The target is the Streptomyces proteinase inhibitor I36 SMPI, and the starting design is a 77-residue minibinder.

Target sequence: MRKTFLAATLAATALVPATAPTSGAAPAAPQEPTAQEHSRSAPRSAPAGLAPCGAGQLCLWAKSDFTGARQVHELSTVDIESCVPLPAGHHAQALVNRTGRPVTTYQSAECAETGEFETYPGGGTWVPRSPYAVRAFKIWES

Starting design: MEKLIKKTKNMKVYVKELDDGFKVTVKFRGDTYIEHLKADRLTVEFSKDDDGNIVIRMLSYFDNEPPPEEDVLTLPQ

Predicted starting complex, target first:
């Protein structure tokens, strides 16, 4: 059993004194630009993800970080609350849910809850790396 | 248990401990970003870059391994 507390505080928040002399003092913390070279989990900008996935769509990518072959499923054409398997031989590792409805992704091509599954809200949810290969999904009314 | 670790005018950040890691959920201006991270310990740091974008650095530590793995989410203003 792992007991890990978050040190998520924020050293940057509380300890940064509100030293009023704001703008004039420091350079805008010229951060390590190279830190971004290690990023693999998410796109650098939300616009990139939004461009390939429009309103009313569930978009799935074969590879993490929204790469590889892309599938687009329109809310208007998908049976609600029914299991929708991906085509045979296809998987997804990344997704964007812009359907406006909750979507459950499944490791099982039959939407069986004996495998991995997770439900993502529909208001524009970006998942650059699913923890399992997605073989099917359901779009819920609510 | 999901825990709110950061809240600003346009952003809320939650972390949930999983059996083998953490799920980080970032809600920003109506969008949601979800990261699944395998780690023994997680540190989340918030900053801004030179362009004013919000930068969220997620550092994933494994017991007895010196350098953490880093995942960075940049949210444009």
């Amino acid at each position: 059993m792992r007991k890990t507390f978050l040190a998520a505080t924020l050293a940057a928040t509380a300890l940064v004194p509100a030293t009023a002399p704001t703008s004039g003092a420091a350079p805008a913390a010229p951060q390590e630009p190279t830190a971004q070279e290690h990023s693999r989990s998410a796109p650098r900008s939300a616009p990139a993800g939004l461009a390939p996935c429009g309103a009313g769509q569930l978009c799935l990518w074969a590879k993490s970080d929204f790469t590889g072959a892309r599938q687009v499923h329109e809310l208007s054409t998908v049976d609600i609350e029914s299991c929708v398997p991906l085509p045979a031989g296809h998987h997804a590792q990344a997704l964007v849910n812009r359907t406006g409805r909750p979507v459950t992704t499944y490791q099982s091509a039959e939407c069986a809850e004996t495998g991995e599954f997770e439900t993502y809200p529909g208001g524009g949810t970006w998942v650059p790396r699913s923890p399992y290969a997605v073989r099917a999904f359901k779009i819920w009314e609510s | 248990m999901e825990k709110l670790i950061k809240k600003t005018k346009n952003m809320k950040v939650y972390v949930k401990e999983l059996d083998d890691g953490f799920k980080v959920t970032v809600k920003f201006r109506g969008d949601t970003y979800i990261e699944h991270l395998k780690a023994d310990r997680l540190t989340v740091e918030f900053s801004k870059d030179d362009d004013g974008n919000i930068v969220i650095r997620m550092l994933s530590y494994f017991d007895n391994e010196p350098p953490p793995e880093e995942d960075v989410l940049t949210l444009p203003q």

All structures and binding effects described here come from computation, not measurement.

The binder lays its fourth strand alongside a target strand. Binder T32 forms backbone hydrogen bonds with target G124 and W126, and binder I34 does so with W126. Their side chains rest on target T125, with I34 also reaching Y120. Between them, binder Y33 lies against target A46 and W126. Binder H36 hydrogen bonds to target E118 and sits against Y120 and P131. Further out, binder K23 forms a salt bridge with target E118, binder D71 engages target R129 and S41, and binder F22 and R41 lean on target T4. Each variant is made from, and compared with, the parent sequence, meaning the best design up to that point.

Variant H36F has higher predicted target affinity than the parent sequence. The binder gives up the histidine's hydrogen bond to target E118, but phenylalanine still lies against E118, Y120 and P131 and adds V127. The pose adjusts, and binder Y33 trades target A46 for L50. This patch is largely nonpolar, so a greasier ring probably gains more from burial than the hydrogen bond was worth. H36F is carried forward.

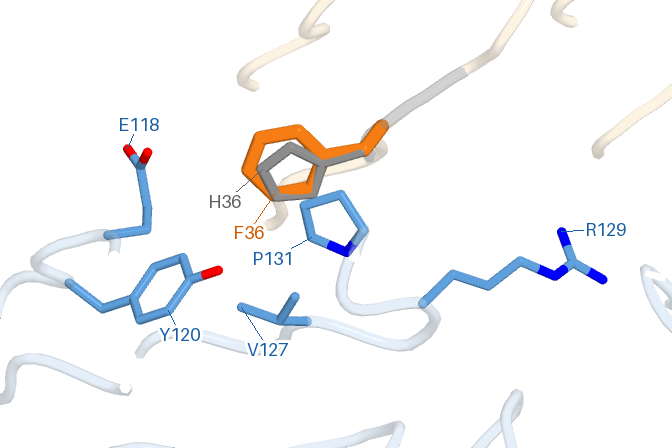
H36F beside target E118, Y120, V127, R129 and P131, with the old side chain gray, the new one orange and target residues blue. Each close-up shows one of several predicted models, with close polar atoms joined by dashes; some don't hold up in repeat predictions, and the text doesn't count them.

After F22H, the binder likely binds much more loosely. In the current parent, binder F22 has no consistent target contact, and histidine makes none either, yet the binder adopts a different pose. Local contacts do not explain this. One possibility is that a nonpolar ring here supports the binder's own third strand. F22 stays.

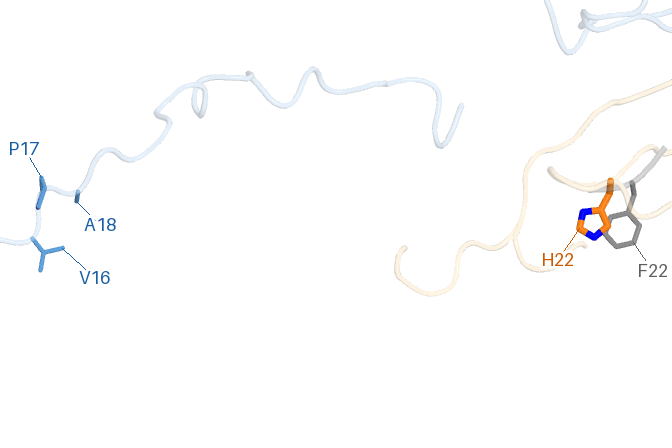
F22H with target V16, P17 and A18.

Here G30R/F36M/D40S/L42M sharply lowers predicted binding. The variant cannot be placed reliably on the target, so its contacts are unknown. In the parent, binder G30 grazes target G123, F36 covers the patch around target Y120 and V127, and binder D40 and L42 have no lasting contact. Losing the F36 ring could matter, as could putting arginine in a loop that has glycine's flexibility, but the effects cannot be separated. The set is dropped.

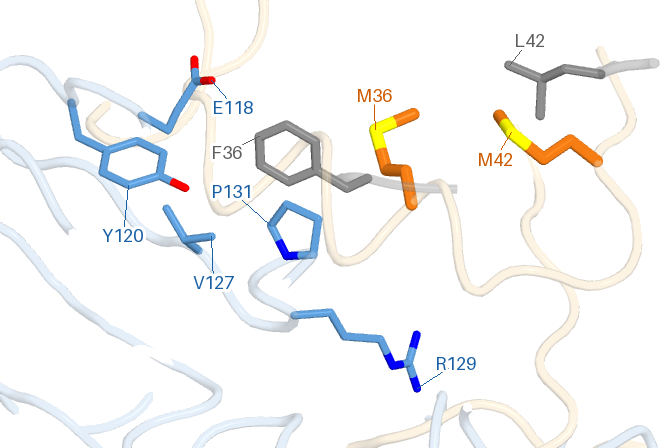
F36M and L42M on the earlier pose, with target E118, Y120, V127, R129 and P131.

E69L/L73V makes the binder bind the target worse, by prediction. Both positions lie in the sixth strand and were not steadily engaged. Binder L69 now meets target H38 and binder V73 brushes target R44, but the pose moves and binder Y33 leaves target L50. The new peripheral contacts apparently do not make up for that rearrangement, and the parent is kept.

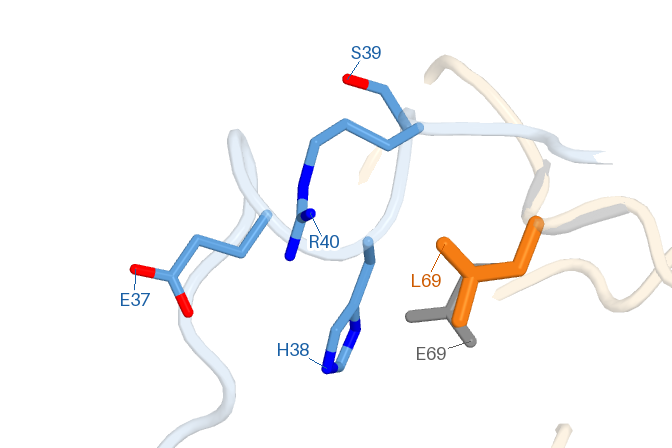
E69L with target E37, H38, S39 and R40.

Against the target, the K38T/L42M/R57T variant is predicted to perform far worse than the parent sequence. Of the original side chains, only binder R57 even grazes the target, at L6, and no replacement holds a contact. As the pose shifts, binder Y33 loses target L50 and binder F36 loses target V127, which suggests an indirect effect on how the sheet sits. L42M has now appeared twice in much poorer variants, though never alone. None of these replacements is retained.

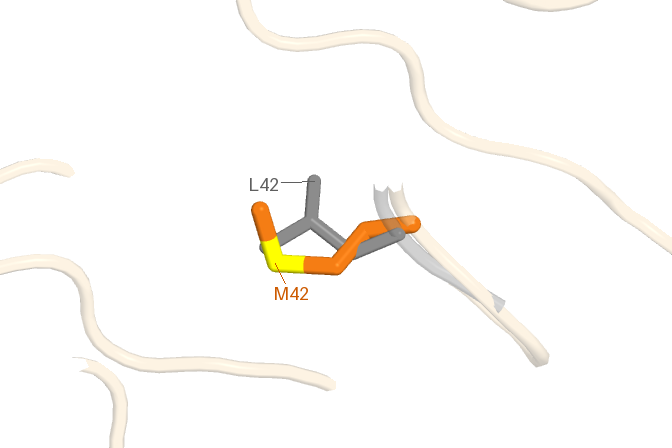
L42M, with no target residue near enough to draw.

Variant D31F/L59Y shows higher computed affinity than its parent. Binder position 31, at the start of the fourth strand, lies against target W126 before and after, while position 59 has no regular contact in either form. The pose adjusts so that binder Y33 gains target P128 and binder E35 loses it. A phenyl ring should suit a tryptophan neighbor better than a carboxylate that is costly to bury, though L59Y may contribute too. Both enter the parent sequence.

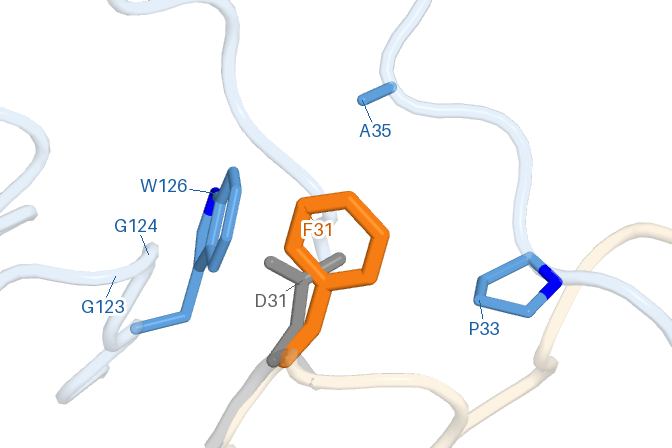
D31F with target P33, A35, G123, G124 and W126.

After M1G/K27E/L75I, the binder is expected to bind tighter. Binder positions 1 and 27 remain unengaged, and I75 only just reaches target A46. The larger changes come elsewhere as the pose shifts: binder Y33 now lies along target R44 and hydrogen bonds to it, and binder E70 pairs its backbone with target H38. Better seating may account for the gain, but no single replacement can be credited. All three are carried forward.

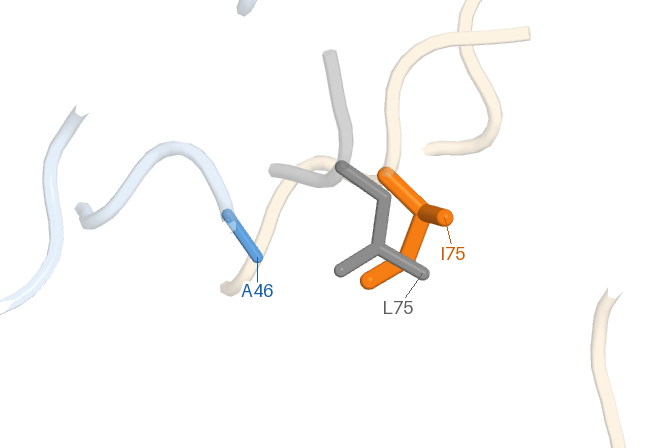
L75I with target A46.

Here N64D keeps predicted binding steady. This binder loop position has no persistent target contact as either amide or acid. A salt bridge appears elsewhere, between binder E69 and target R40, without a clear benefit, perhaps because water competes well for exposed charges. The parent keeps N64.

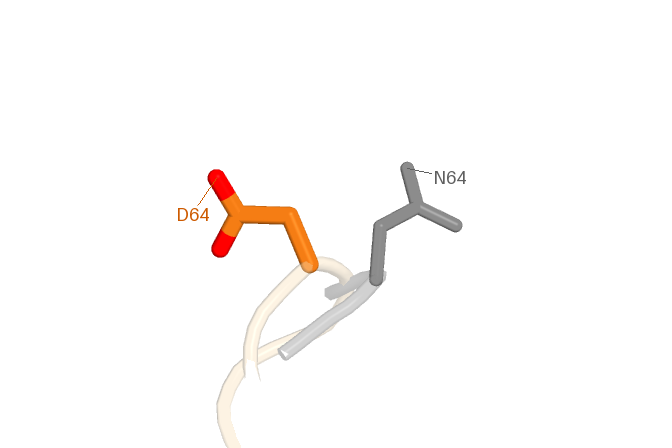
N64D, with no target residue within drawing distance.

In the model, K7E/F22W/R29N/P67Y makes the binder bind the target better. Where binder F22 had no stable contact, W22 lies against target K3, T4 and F5. Binder positions 7 and 29 remain unengaged, and loop position 67 exchanges proline's contact with target H38 for a glancing approach to Q31 and Q36. The broad indole reaching the target's N-terminal strand is the most plausible source of the gain, although it is not tested alone. The whole set joins the parent sequence.

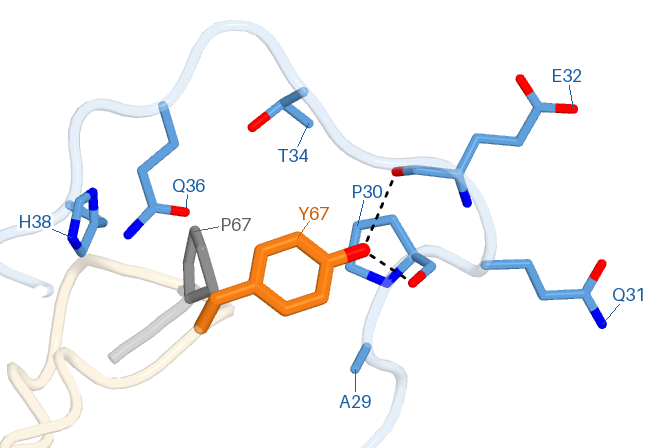
P67Y with target A29, P30, Q31, E32, T34, Q36 and H38.

Against the target, the F31Q variant performs far worse than the parent sequence in prediction. Binder F31 was nestled among target P47, G124 and W126. Glutamine instead hydrogen bonds to W126 and the backbone of G123. The pose moves, and binder Y33 and E35 both let go of target R44. This single replacement suggests that the site values nonpolar ring contact over hydrogen bonds, in line with the earlier gain when phenylalanine replaced aspartate. F31 is retained.

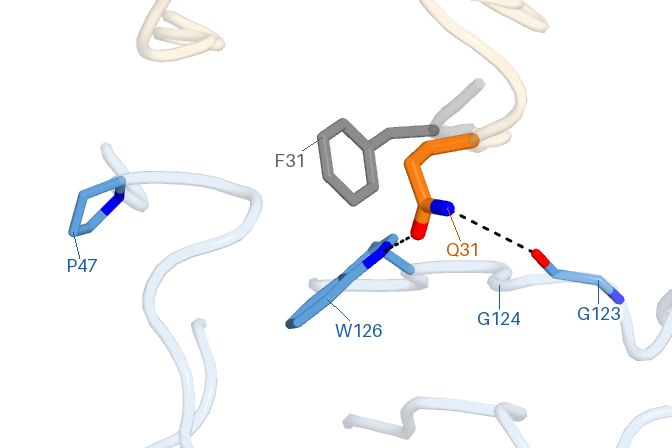
F31Q with target P47, G123, G124 and W126.

Variant E35A has predicted affinity similar to that of the parent. Binder E35 formed salt bridges with target R44 and R129, and alanine makes no steady contact. In the shifted pose, binder Y33 also loses target R44, binder V72 leaves target P43, and binder D71 approaches the like-charged target D65. Meanwhile binder F46 gains backbone pairing with target A8. Either the salt bridges are worth little overall or the new pairing compensates. The parent is unchanged.

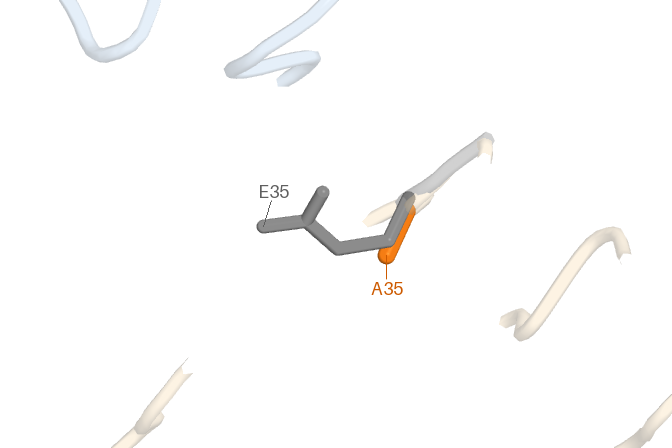
E35A, with no target residue close enough to show.

After F31W/L37I/E45D, the binder likely binds far more weakly. Binder W31 keeps target P47, G124 and W126 and extends to S45, A46 and R98. Binder position 37 loses a faint contact with target R129, and position 45 still skims target A8. With the pose displaced, binder E35 gains a salt bridge to target R40, but binder Y33 loses target R44 and L50. The bigger ring may crowd its neighbors, though the other replacements could be responsible. A wider footprint need not be a better fit, and the set is discarded.

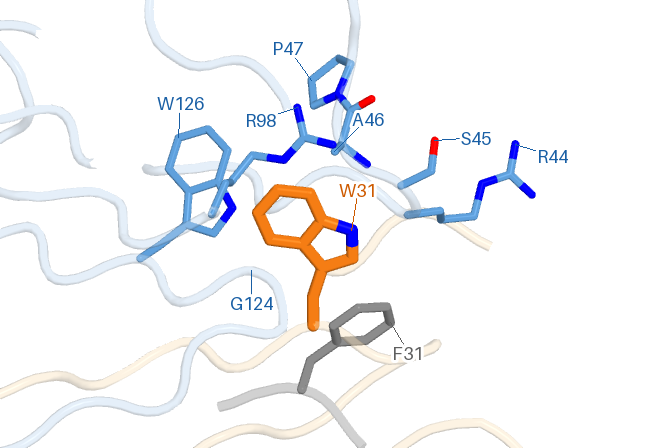
F31W with target R44, S45, A46, P47, R98, G124 and W126.

Here D20P/I34M/S47H/L73F leaves computed binding about level. Binder M34 preserves the backbone bond to target W126 and the contact with Y120, but loses T125. Binder position 73 moves from target R44 to L50, position 20 still grazes target K3, and position 47 stays unengaged. In the adjusted pose, binder Y33 gives up target R44 and L50, while the backbone of binder N29 bonds to R44 and binder E35 meets target P128. These exchanges seem to cancel, so the parent stands.

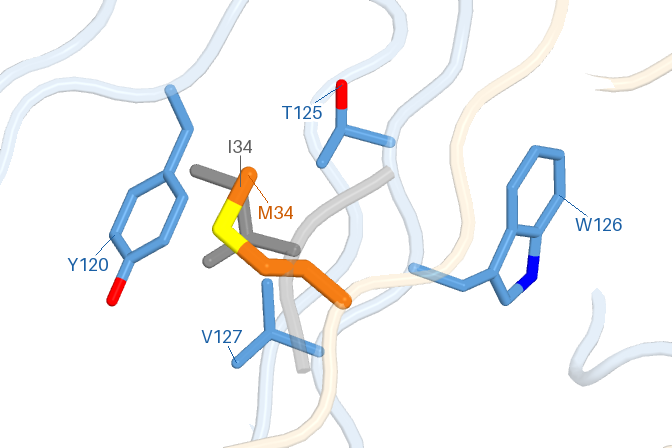
I34M with target Y120, T125, W126 and V127.

Y33H/I34F/P66N/V72F is predicted to make the binder bind the target much worse. No dependable pose emerges. In the parent, binder Y33 contacts target R44, L50 and P128, binder I34 pairs with the target strand at W126, and binder V72 rests on target P43 while its backbone bonds to R44. Only P66 is uninvolved. Changing these anchors together, including swapping compact branched side chains for rings, may disturb both strand pairings. The variant is set aside.

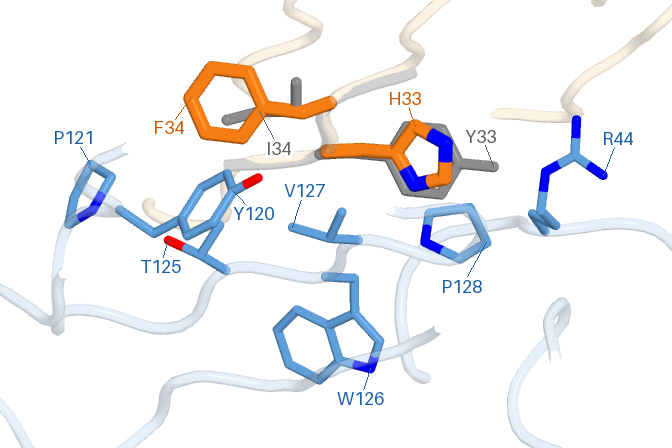
I34F and Y33H with target R44, Y120, P121, T125, W126, V127 and P128.

Against the target, the W22F/I34Y variant is expected to perform far worse than the parent sequence. Returning binder position 22 to phenylalanine removes its contacts with target K3, T4 and F5. Binder Y34 keeps isoleucine's partners, target Y120, T125 and W126, while binder E35 loses its salt bridge to target R129. The result fits a useful role for tryptophan, but the bulk of Y34 may also carry a cost. W22 and I34 remain.

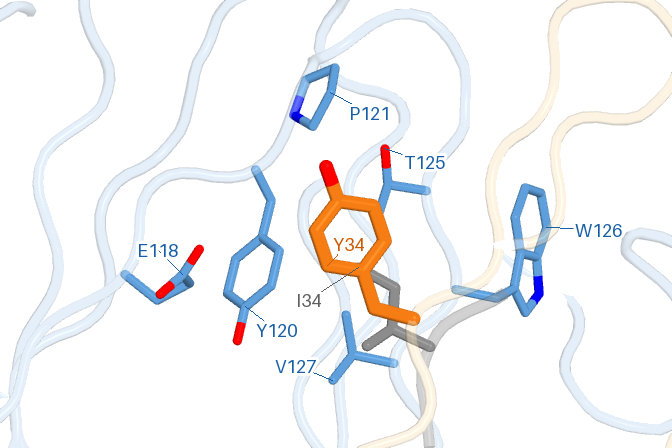
I34Y with target E118, Y120, P121, T125, W126 and V127.

Variant T32N/Y67R is similar to the parent in modelled affinity. Binder N32 keeps the backbone bonds to target G124 and W126 and the contact with T125, as is reasonable for a position that works largely through its main chain. Binder R67 lies against target Q36 and H38, more closely engaged than tyrosine was. Binder K6, F46 and Y59 also pick up target T9, A8 and E37, respectively. These additions bring no evident advantage, and neither replacement is adopted.

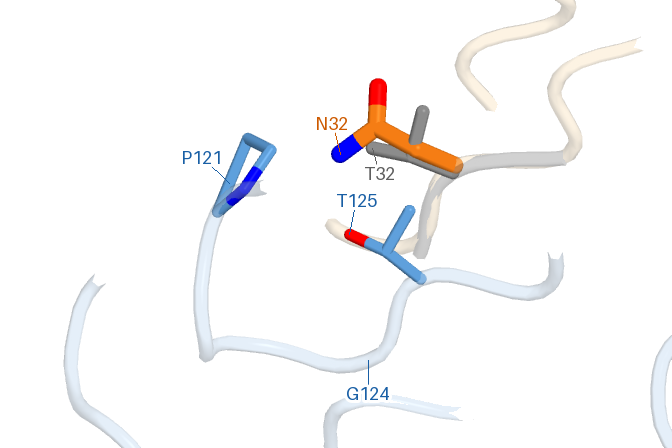
T32N with target P121, G124 and T125.

After K6H/Y67M, the binder is predicted to bind more loosely. Binder H6 meets target T9, where lysine had no settled contact, and binder M67 brushes target A25 instead of Q31 and Q36. The pose shifts, separating binder Y33 and E35 from target R44. Similar losses were tolerated with E35A, so they do not fully explain the decline. The parent is kept.

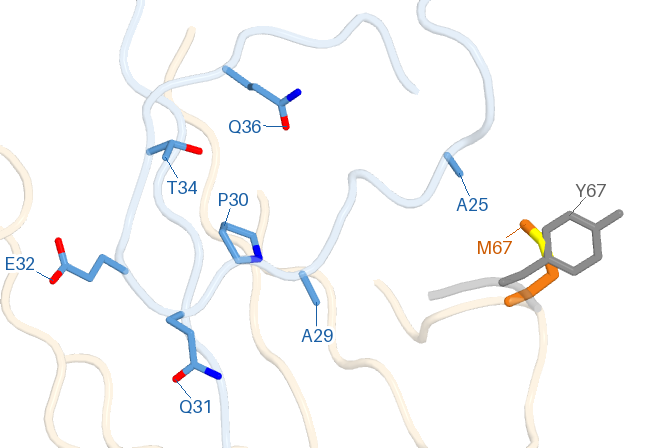
Y67M with target A25, A29, P30, Q31, E32, T34 and Q36.

Here E17D/G21R/Y67R/E69F holds predicted binding steady. Binder position 17 turns its contact with target K3 into a salt bridge. Binder R21, replacing a glycine that grazed K3, forms a salt bridge with target E116 and touches P131. Binder R67 lies against target Q36 and hydrogen bonds to H38, while binder F69 goes from skimming target S39 to resting on H38 and R40. Binder F46 again pairs with target A8. The new contacts may be too exposed or mobile to add much, and the set is not carried forward.

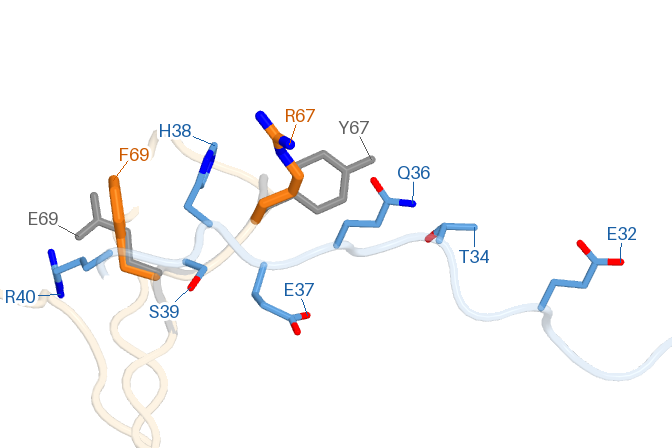
Y67R and E69F with target E32, T34, Q36, E37, H38, S39 and R40.

The best design overall is the one reached with K7E/F22W/R29N/P67Y, which also carries H36F, D31F/L59Y and M1G/K27E/L75I. It is predicted to bind far better than the starting design, and its interface is modelled with confidence.

Final design: GEKLIKETKNMKVYVKELDDGWKVTVEFNGFTYIEFLKADRLTVEFSKDDDGNIVIRMYSYFDNEPYPEEDVLTIPQ

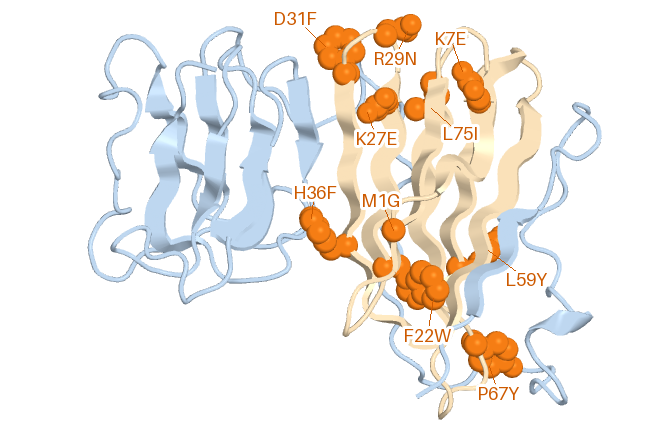
The final complex, with the target pale blue, the binder pale orange and side chains that differ from the start shown as orange spheres.

The predictions favor a binder that pairs backbones with this target and covers the adjoining nonpolar patches. In the final design, binder T32 and I34 pair with target G124 and W126, binder D40, L42 and V44 with target T4 and L6, and binder V72 and T74 with target R44 and A46. The clearest side-chain preferences are phenylalanine at binder position 31, against target P47 and W126, and at position 36, against target Y120, V127 and P131. Tryptophan appears best at binder position 22, beside target K3 to F5, although it is only tested alongside other replacements. Binder Y33 is worth keeping against target L50 and P128, and position 34 seems to suit an aliphatic side chain such as isoleucine or methionine.

The predictions argue against polar replacements at binder positions 22, 31 and 36. More tentatively, since these come only in combinations, they discourage tryptophan at 31, aromatic rings at 34 and methionine at 42. Binder position 32 accepts asparagine in the combination tried, and the salt bridges of E35 can be given up. Extra charge pairs and contacts around the rim bring no clear predicted gain, so the fit of the central rings and the strand pairing should come first.